Scientist: How does this antibody Fv sit on its target, a STAS/SEC14 domain-containing protein from Colwelliaceae?

Target: MGEHGTYSVLLEGELLNINLSGMFNDLATNSLCQLIEAQIESLNGQRFFILLNCIDYQGSTPEAHDISNQHALWLKQQNCVASAIVYKQNFYFNIAKSQQPALSKSKKRKEFFNMQAAKGWLVSLF

Starting design: VH: QVQLVQSGAEVKKPGASVKVSCKAFGYVFDNYFMYWVRQAPGQGLEWVGWIRPDDGKTNYAQKFQGRVTMTRDTSISTAYMELSRLRSDDTAVYYCARLSRDEPALDIWGQGTMVTVSS VL: DIQMTQSPSSVSASVGDRVTIACRASESIDDNLNWYQQRPGKAPQLLIYAASTLESGVPSRFSGSGSGTDFTLTINSLQPEDFATYYCQQDYFSPQTFGGGTKLEIK

In silico complex, binder last:
């Protein structure tokens, strides 16, 4: 079974840019989480911010949600100052929050309906 | 019933190694971090490290870097902690403990494994 | 690393008493504080997480409060099984660190 769902991860200074598109299975989710974790580990404890673009995100399989929850618990132990989450409709993201208890209890997270507002808020916290 | 059952007490000489096992019952082992915490006689609790059973990722307290190895066998829901080059101040009860999915708190603890290091 | 300081290191009390145990973090940890009870010869058990939320099955005579750097555990109307050592633990910064413990002894 191949990967389903596409993503990009780009660390620009202190800002970790993550873009999600499509429906995620466990294989794609594991690859995504491993990439994110490697980028954060390369910072050696330095602070960072997350901009997560979920505009084209279309949900995840149950197994993918379990992987994402473990990633969220790992992430809570990292030096993340703030996370901005962007979506046009909250249906898929609300399902993710219900299936990933660690995600719904994250602190310093704010939700937005457009990328410009999200990035502006994060920059204001630099 | 959710529980963690650890291997029995060990007596070792300085320079030897010890491997403690921790078998999980009653929950999906792969979905929860497993922590290792030790307690020297009459002393407080000290974090040794953790393992994420899903992919085997680990994080060790700096004090134990190079001497501790944490592994798991997901097919039998068992975590392991191996501590090498033992010295007398490694004498302690070693606990495994599960990290909750909802909050980063240790909600289930093993019974502890006494490791005694003496000449 | 974040230092967690518990006080007092020990306290003597009688069945029925009210006892308060303090925990102080060297930096703000918001509400990311857990309390554990360890009875003599036993493994620790989670009592309270997120500073004030009781773990399932924990009697209501236990309560936690605080935010930022100063936290308390309160036990109302002590029972014989409450004589134990209590540890706080922060889970906001890596590595997670424990307080030195407070031993609650029968007077």
């Amino acid at each position: 079974m191949g990967e389903h769902g596409t993503y990009s991860v780009l660390l620009e200074g202190e800002l970790l840019n993550i873009n999600l598109s499509g429906m995620f299975n466990d294989l794609a989710t594991n690859s995504l989480c491993q990439l994110i974790e490697a980028q954060i580990e390369s910072l050696n404890g330095q602070r960072f911010f997350i901009l997560l673009n979920c505009i084209d995100y279309q949900g995840s399989t149950p197994e993918a949600h379990d992987i994402s929850n473990q990633h969220a618990l790992w992430l809570k132990q990292q030096n993340c100052v703030a996370s901005a989450i962007v979506y046009k409709q909250n249906f898929y993201f609300n399902i993710a929050k219900s299936q990933q208890p660690a995600l719904s209890k994250s602190k310093k997270r704010k939700e937005f309906f457009n990328m410009q507002a999200a990035k502006g808020w994060l920059v204001s916290l630099f | 019933q959710v529980q963690l059952v650890q291997s029995g007490a060990e007596v070792k000489k300085p320079g030897a190694s010890v491997k403690v096992s921790c078998k999980a019952f009653g929950y999906v082992f792969d979905n929860y971090f497993m922590y290792w915490v030790r307690q020297a006689p009459g002393q407080g609790l000290e974090w040794v490290g953790w393992i994420r059973p899903d992919d085997g990722k680990t994080n060790y307290a700096q004090k134990f870097q190079g001497r501790v190895t944490m592994t798991r066998d997901t097919s039998i829901s068992t975590a392991y902690m191996e501590l090498s080059r033992l010295r007398s101040d490694d004498t302690a009860v070693y606990y495994c403990a599960r990290l909750s999915r909802d909050e980063p708190a240790l909600d289930i603890w093993g019974q502890g494994t006494m490791v005694t290091v003496s000449s | 690393d974040i230092q967690m300081t518990q006080s007092p290191s020990s306290v003597s009390a009688s069945v029925g008493d009210r006892v308060t145990i303090a925990c102080r973090a060297s930096e703000s940890i918001d509400d990311n504080l857990n309390w554990y009870q360890q009875r003599p010869g036993k493994a620790p058990q989670l009592l309270i997480y997120a500073a004030s939320t009781l773990e399932s099955g924990v009697p209501s005579r236990f309560s936690g409060s605080g935010s930022g750097t100063d936290f308390t555990l309160t036990i109302n109307s002590l029972q014989p099984e409450d004589f134990a050592t209590y540890y706080c633990q922060q889970d906001y910064f890596s590595p997670q660190t424990f307080g030195g413990g407070t031993k609650l002894e029968i007077k």

Colleague: Mostly against helices. Heavy-chain F33 and W50 cover target W74, ringed by salt bridges to target E37, E41, D66, K76, K105 and K107. Every structure and binding effect here is a computational prediction, not a measurement. Numbering runs sequentially along each chain, and residues without a chain label are the target's.

Scientist: Describe the binding consequence of heavy-chain D54Y in brief.

Colleague: A large predicted improvement, making this mutant the incumbent. Aspartate only grazes I67 and Q70, whereas tyrosine rests against Q70. This spot probably suits a larger, uncharged side chain.

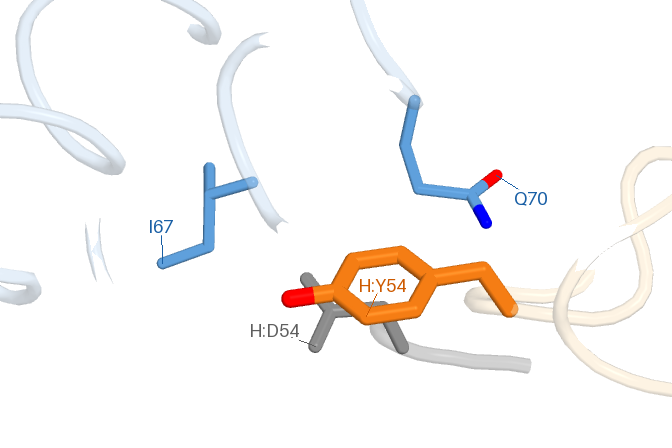
Heavy-chain D54Y, with the old side chain gray, the new one orange, and target I67 and Q70 blue. These views use one predicted model apiece and draw its polar contacts as dashes; the text goes by what most predictions agree on, which may be fewer bonds.

Scientist: Does light-chain S94N bind more tightly or more loosely than the incumbent?

Colleague: Neither, by prediction, so serine stays. Its backbone hydrogen bond to N79 gives way to a glancing touch on Q77, suggesting that bond is dispensable.

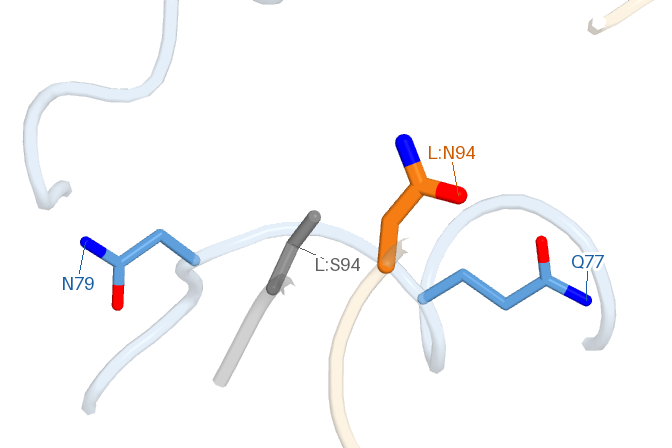
Light-chain S94N beside target Q77 and N79.

Scientist: Rate heavy-chain S100W: helps, hurts, or neutral?

Colleague: Neutral, as computed, and not kept. Serine brushes L73, while tryptophan finds no lasting contact, so the added bulk apparently goes unused.

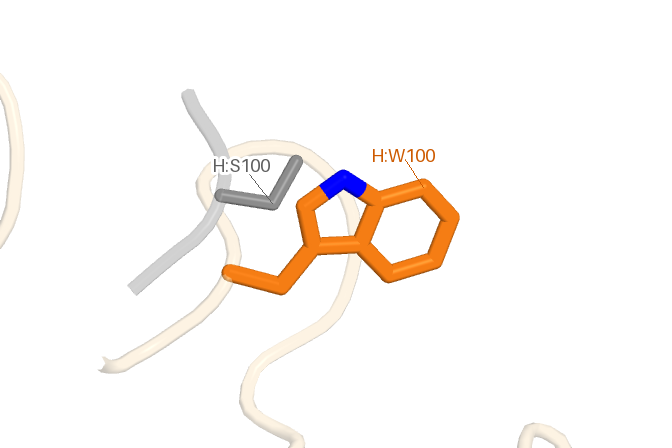
Heavy-chain S100W, with no target residue near enough to draw.

Scientist: Should I worry about binding with heavy-chain W50Q?

Colleague: Yes, it is predicted to worsen, so tryptophan stays. Glutamine still hydrogen-bonds to Q77, but both this position and heavy-chain F33 lose their packing against W74. The aromatic surface seems to matter.

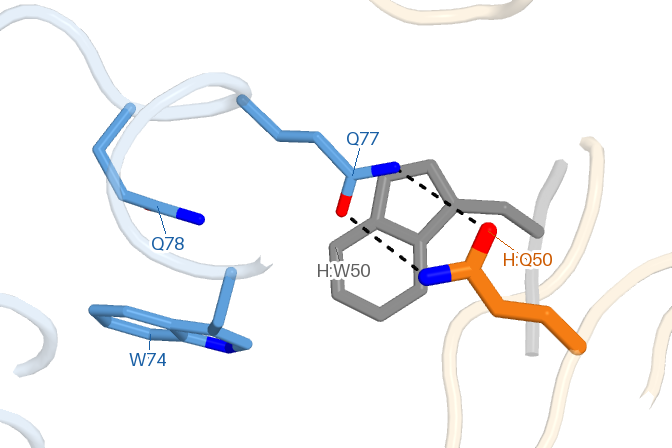
Heavy-chain W50Q with target W74, Q77 and Q78.

Scientist: How would heavy-chain N31H change engagement with the target?

Colleague: Modelled engagement is about unchanged, and the incumbent stands. Asparagine skims Q70 and L73; histidine gains a backbone hydrogen bond to Q70, without evident benefit.

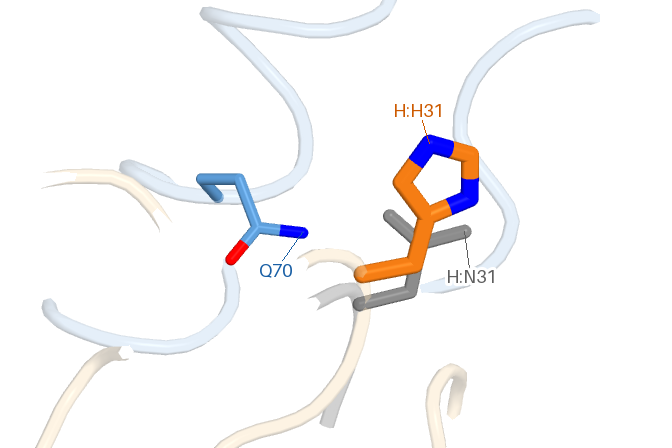
Heavy-chain N31H beside target Q70.

Scientist: Sum up the binding consequence of heavy-chain Y54I.

Colleague: Essentially none is predicted, so tyrosine remains. Isoleucine hardly reaches Q70, where the ring packs. The earlier gain may therefore owe more to replacing aspartate than to the ring itself.

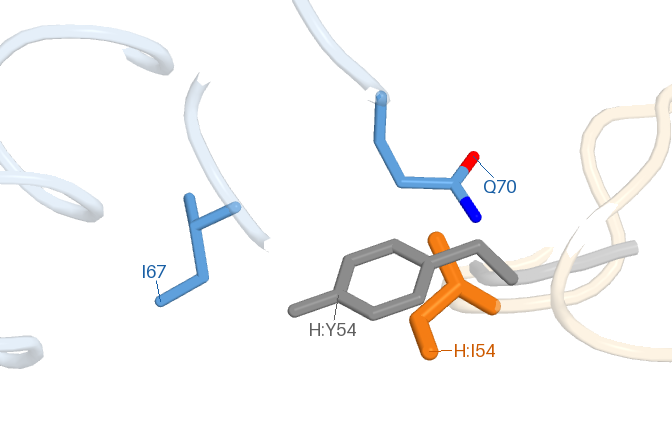
Heavy-chain Y54I with target I67 and Q70.

Scientist: Is binding tighter or looser with heavy-chain N31S?

Colleague: Tighter, by prediction, and this becomes the incumbent. Serine trades faint contacts with Q70 and L73 for a hydrogen bond to D66. Its short hydroxyl plausibly suits that carboxylate, although neighbouring contacts shift too.

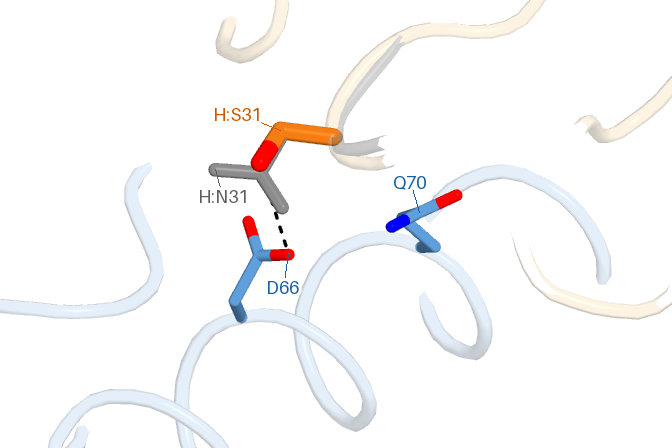
Heavy-chain N31S near target D66 and Q70, with the old binder laid onto the new pose.

Scientist: Rate heavy-chain P104L together with light-chain F93L: helps, hurts, or neutral?

Colleague: The pair helps predicted binding, and both carry forward. Proline packs only against K76, while its replacement also reaches L73 and Q77, plausibly filling out a nonpolar patch. The light-chain leucine grazes Q77 and Q78, where phenylalanine has no stable contact. Neither edit appears alone, so neither gets sole credit.

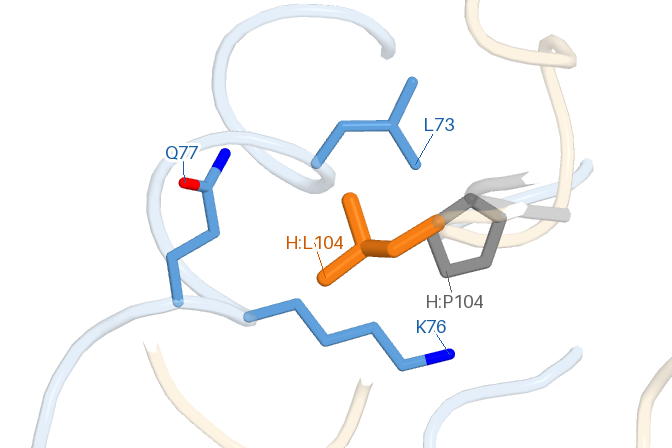
Heavy-chain P104L with target L73, K76 and Q77.

Scientist: Is heavy-chain E103F any cause for worry?

Colleague: No, expected binding barely moves, and glutamate stays. Phenylalanine gives up the K76 salt bridge but still lies against K105, so that charge pair looks replaceable.

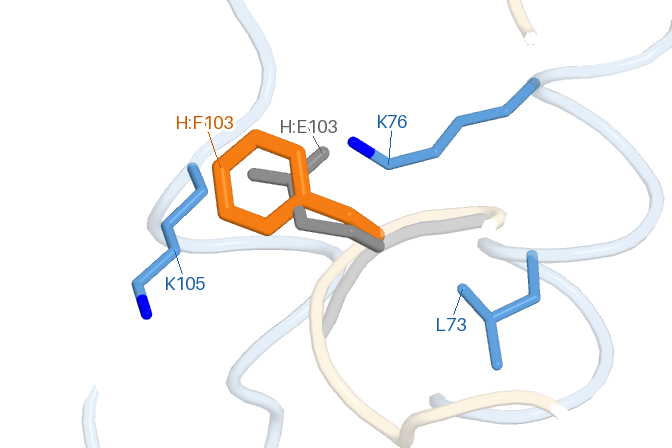
Heavy-chain E103F with target L73, K76 and K105.

Scientist: What does heavy-chain L104F do to engagement?

Colleague: It greatly weakens predicted engagement, so leucine stays. The ring keeps L73 and K76 but loses Q77, and heavy-chain D30 and S31 lose their hydrogen bonds to Q70 and D66. Perhaps its rigid bulk nudges the binder out of place.

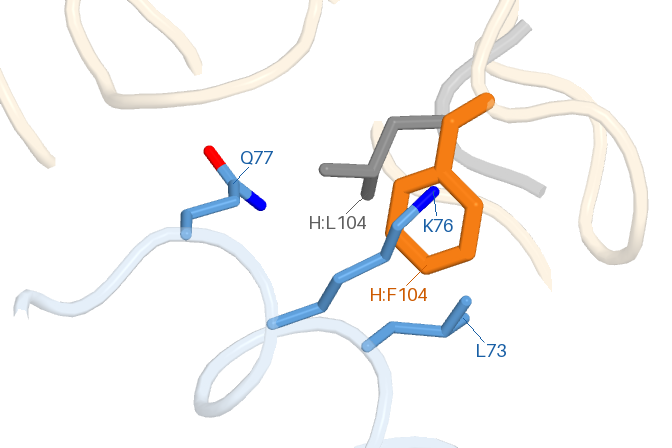
Heavy-chain L104F with target L73, K76 and Q77.

Scientist: What follows from heavy-chain K57R?

Colleague: A large computed decline, so lysine stays. Both residues form salt bridges with E37 and E41, but arginine leans on E37 instead of W74, and heavy-chain D102 loses its bridge to K105. Shape seems to count alongside charge.

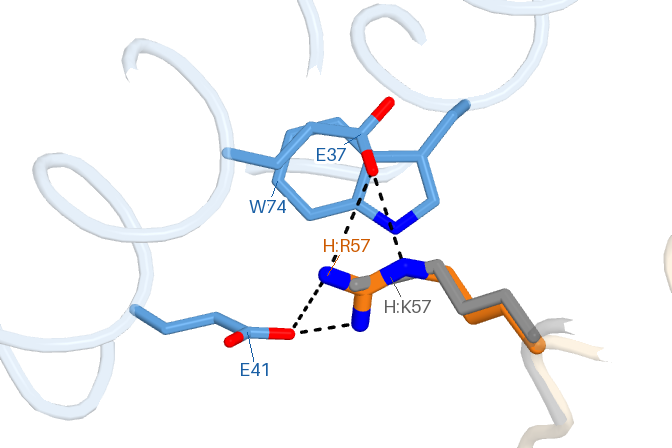
Heavy-chain K57R with target E37, E41 and W74.

Scientist: Does light-chain D31N tighten or loosen binding?

Colleague: Neither; it is expected to bind about as well, and is not adopted. A salt bridge to K107 becomes a hydrogen bond, which apparently suffices.

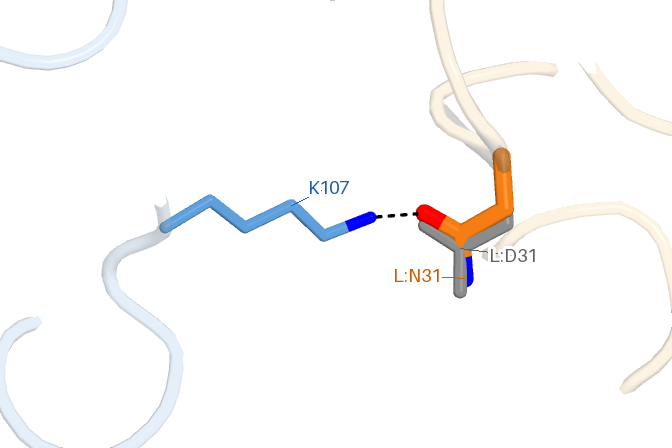
Light-chain D31N beside target K107.

Scientist: Does heavy-chain R101H help, hurt, or do neither?

Colleague: It hurts predicted binding badly, so arginine stays. Histidine settles against L73, giving up the D66 salt bridge and both the packing and backbone hydrogen bond with N69. Those lost anchors may explain it.

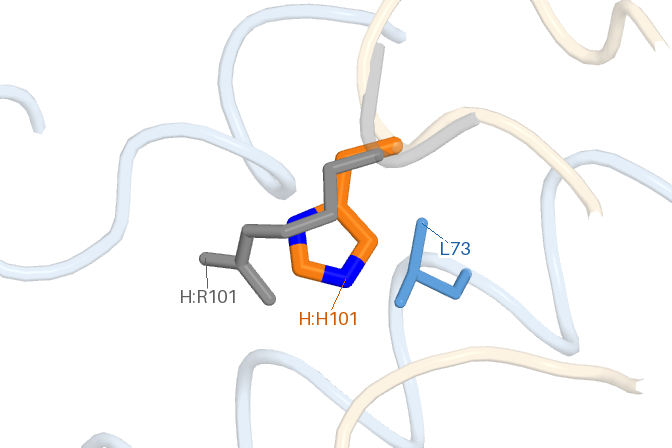
Heavy-chain R101H near target L73, with the old binder laid onto the new pose.

Scientist: Should I worry about heavy-chain R101N combined with heavy-chain D102M?

Colleague: No, modelled binding is about level, and the incumbent holds. Salt bridges to D66, K105 and K76 go. However, asparagine retains the backbone bond to N69 and adds a backbone-to-backbone one with A102, while methionine keeps the P101 packing and bonds through its backbone to K76. These may compensate, so the D66 bridge is not always required, though the two edits cannot be separated.

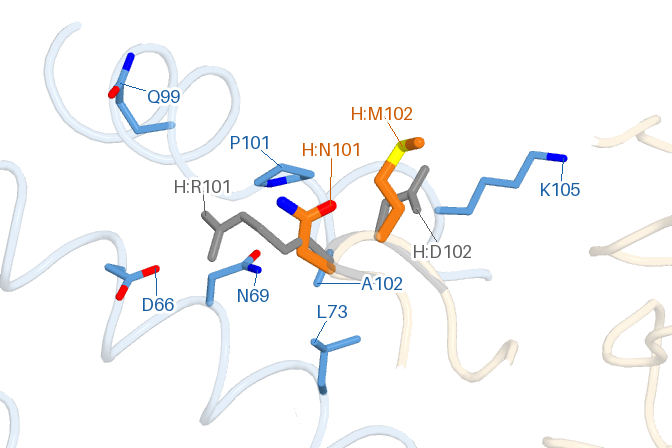
Heavy-chain R101N and D102M amid target D66, N69, P101, A102 and K105.

Scientist: How would heavy-chain N59S alter engagement?

Colleague: Hardly at all, by prediction, so asparagine remains. Its faint touch on Q77 disappears with serine, as does heavy-chain W50's packing there, at no apparent cost.

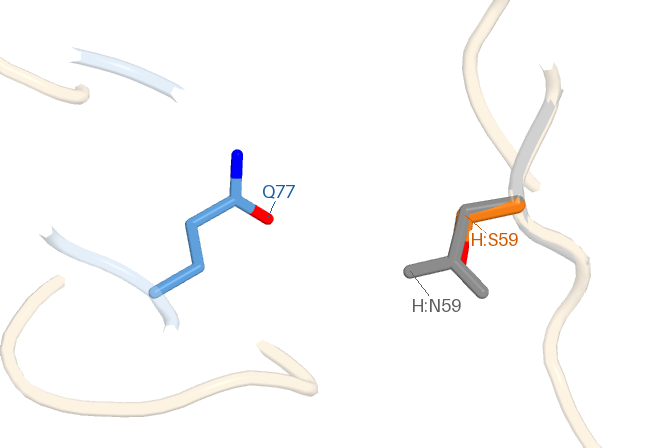
Heavy-chain N59S beside target Q77.

Scientist: Which design ranks highest overall?

Colleague: The mutant carrying heavy-chain D54Y, N31S and P104L with light-chain F93L. Its predicted binding is far better than the start's, and its interface is confidently modelled.

Final design: VH: QVQLVQSGAEVKKPGASVKVSCKAFGYVFDSYFMYWVRQAPGQGLEWVGWIRPYDGKTNYAQKFQGRVTMTRDTSISTAYMELSRLRSDDTAVYYCARLSRDELALDIWGQGTMVTVSS VL: DIQMTQSPSSVSASVGDRVTIACRASESIDDNLNWYQQRPGKAPQLLIYAASTLESGVPSRFSGSGSGTDFTLTINSLQPEDFATYYCQQDYLSPQTFGGGTKLEIK

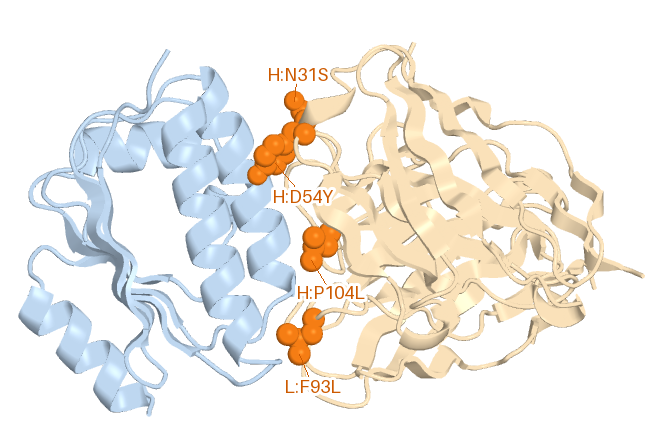
The final complex, with the target pale blue, the binder pale orange, and side chains that differ from the start as orange spheres.

Scientist: So what does this target want from a binder?

Colleague: The predictions favor close-fitting nonpolar cover over L73, W74 and Q77, supplied by heavy-chain F33, W50 and L104. Around that, they favor lysine at heavy-chain 57 for E37, E41 and W74, a small hydroxyl at heavy-chain 31 for D66, and an uncharged residue such as tyrosine or isoleucine at heavy-chain 54. Arginine at heavy-chain 101 holds D66 and N69, though asparagine with a neighbouring methionine does about as well. The acids at heavy-chain 103 and light-chain 31 each look replaceable.

On the heavy chain, the predictions argue against aspartate at 54, glutamine at 50 and histidine at 101, and against even the conservative-looking enlargements to arginine at 57 and phenylalanine at 104.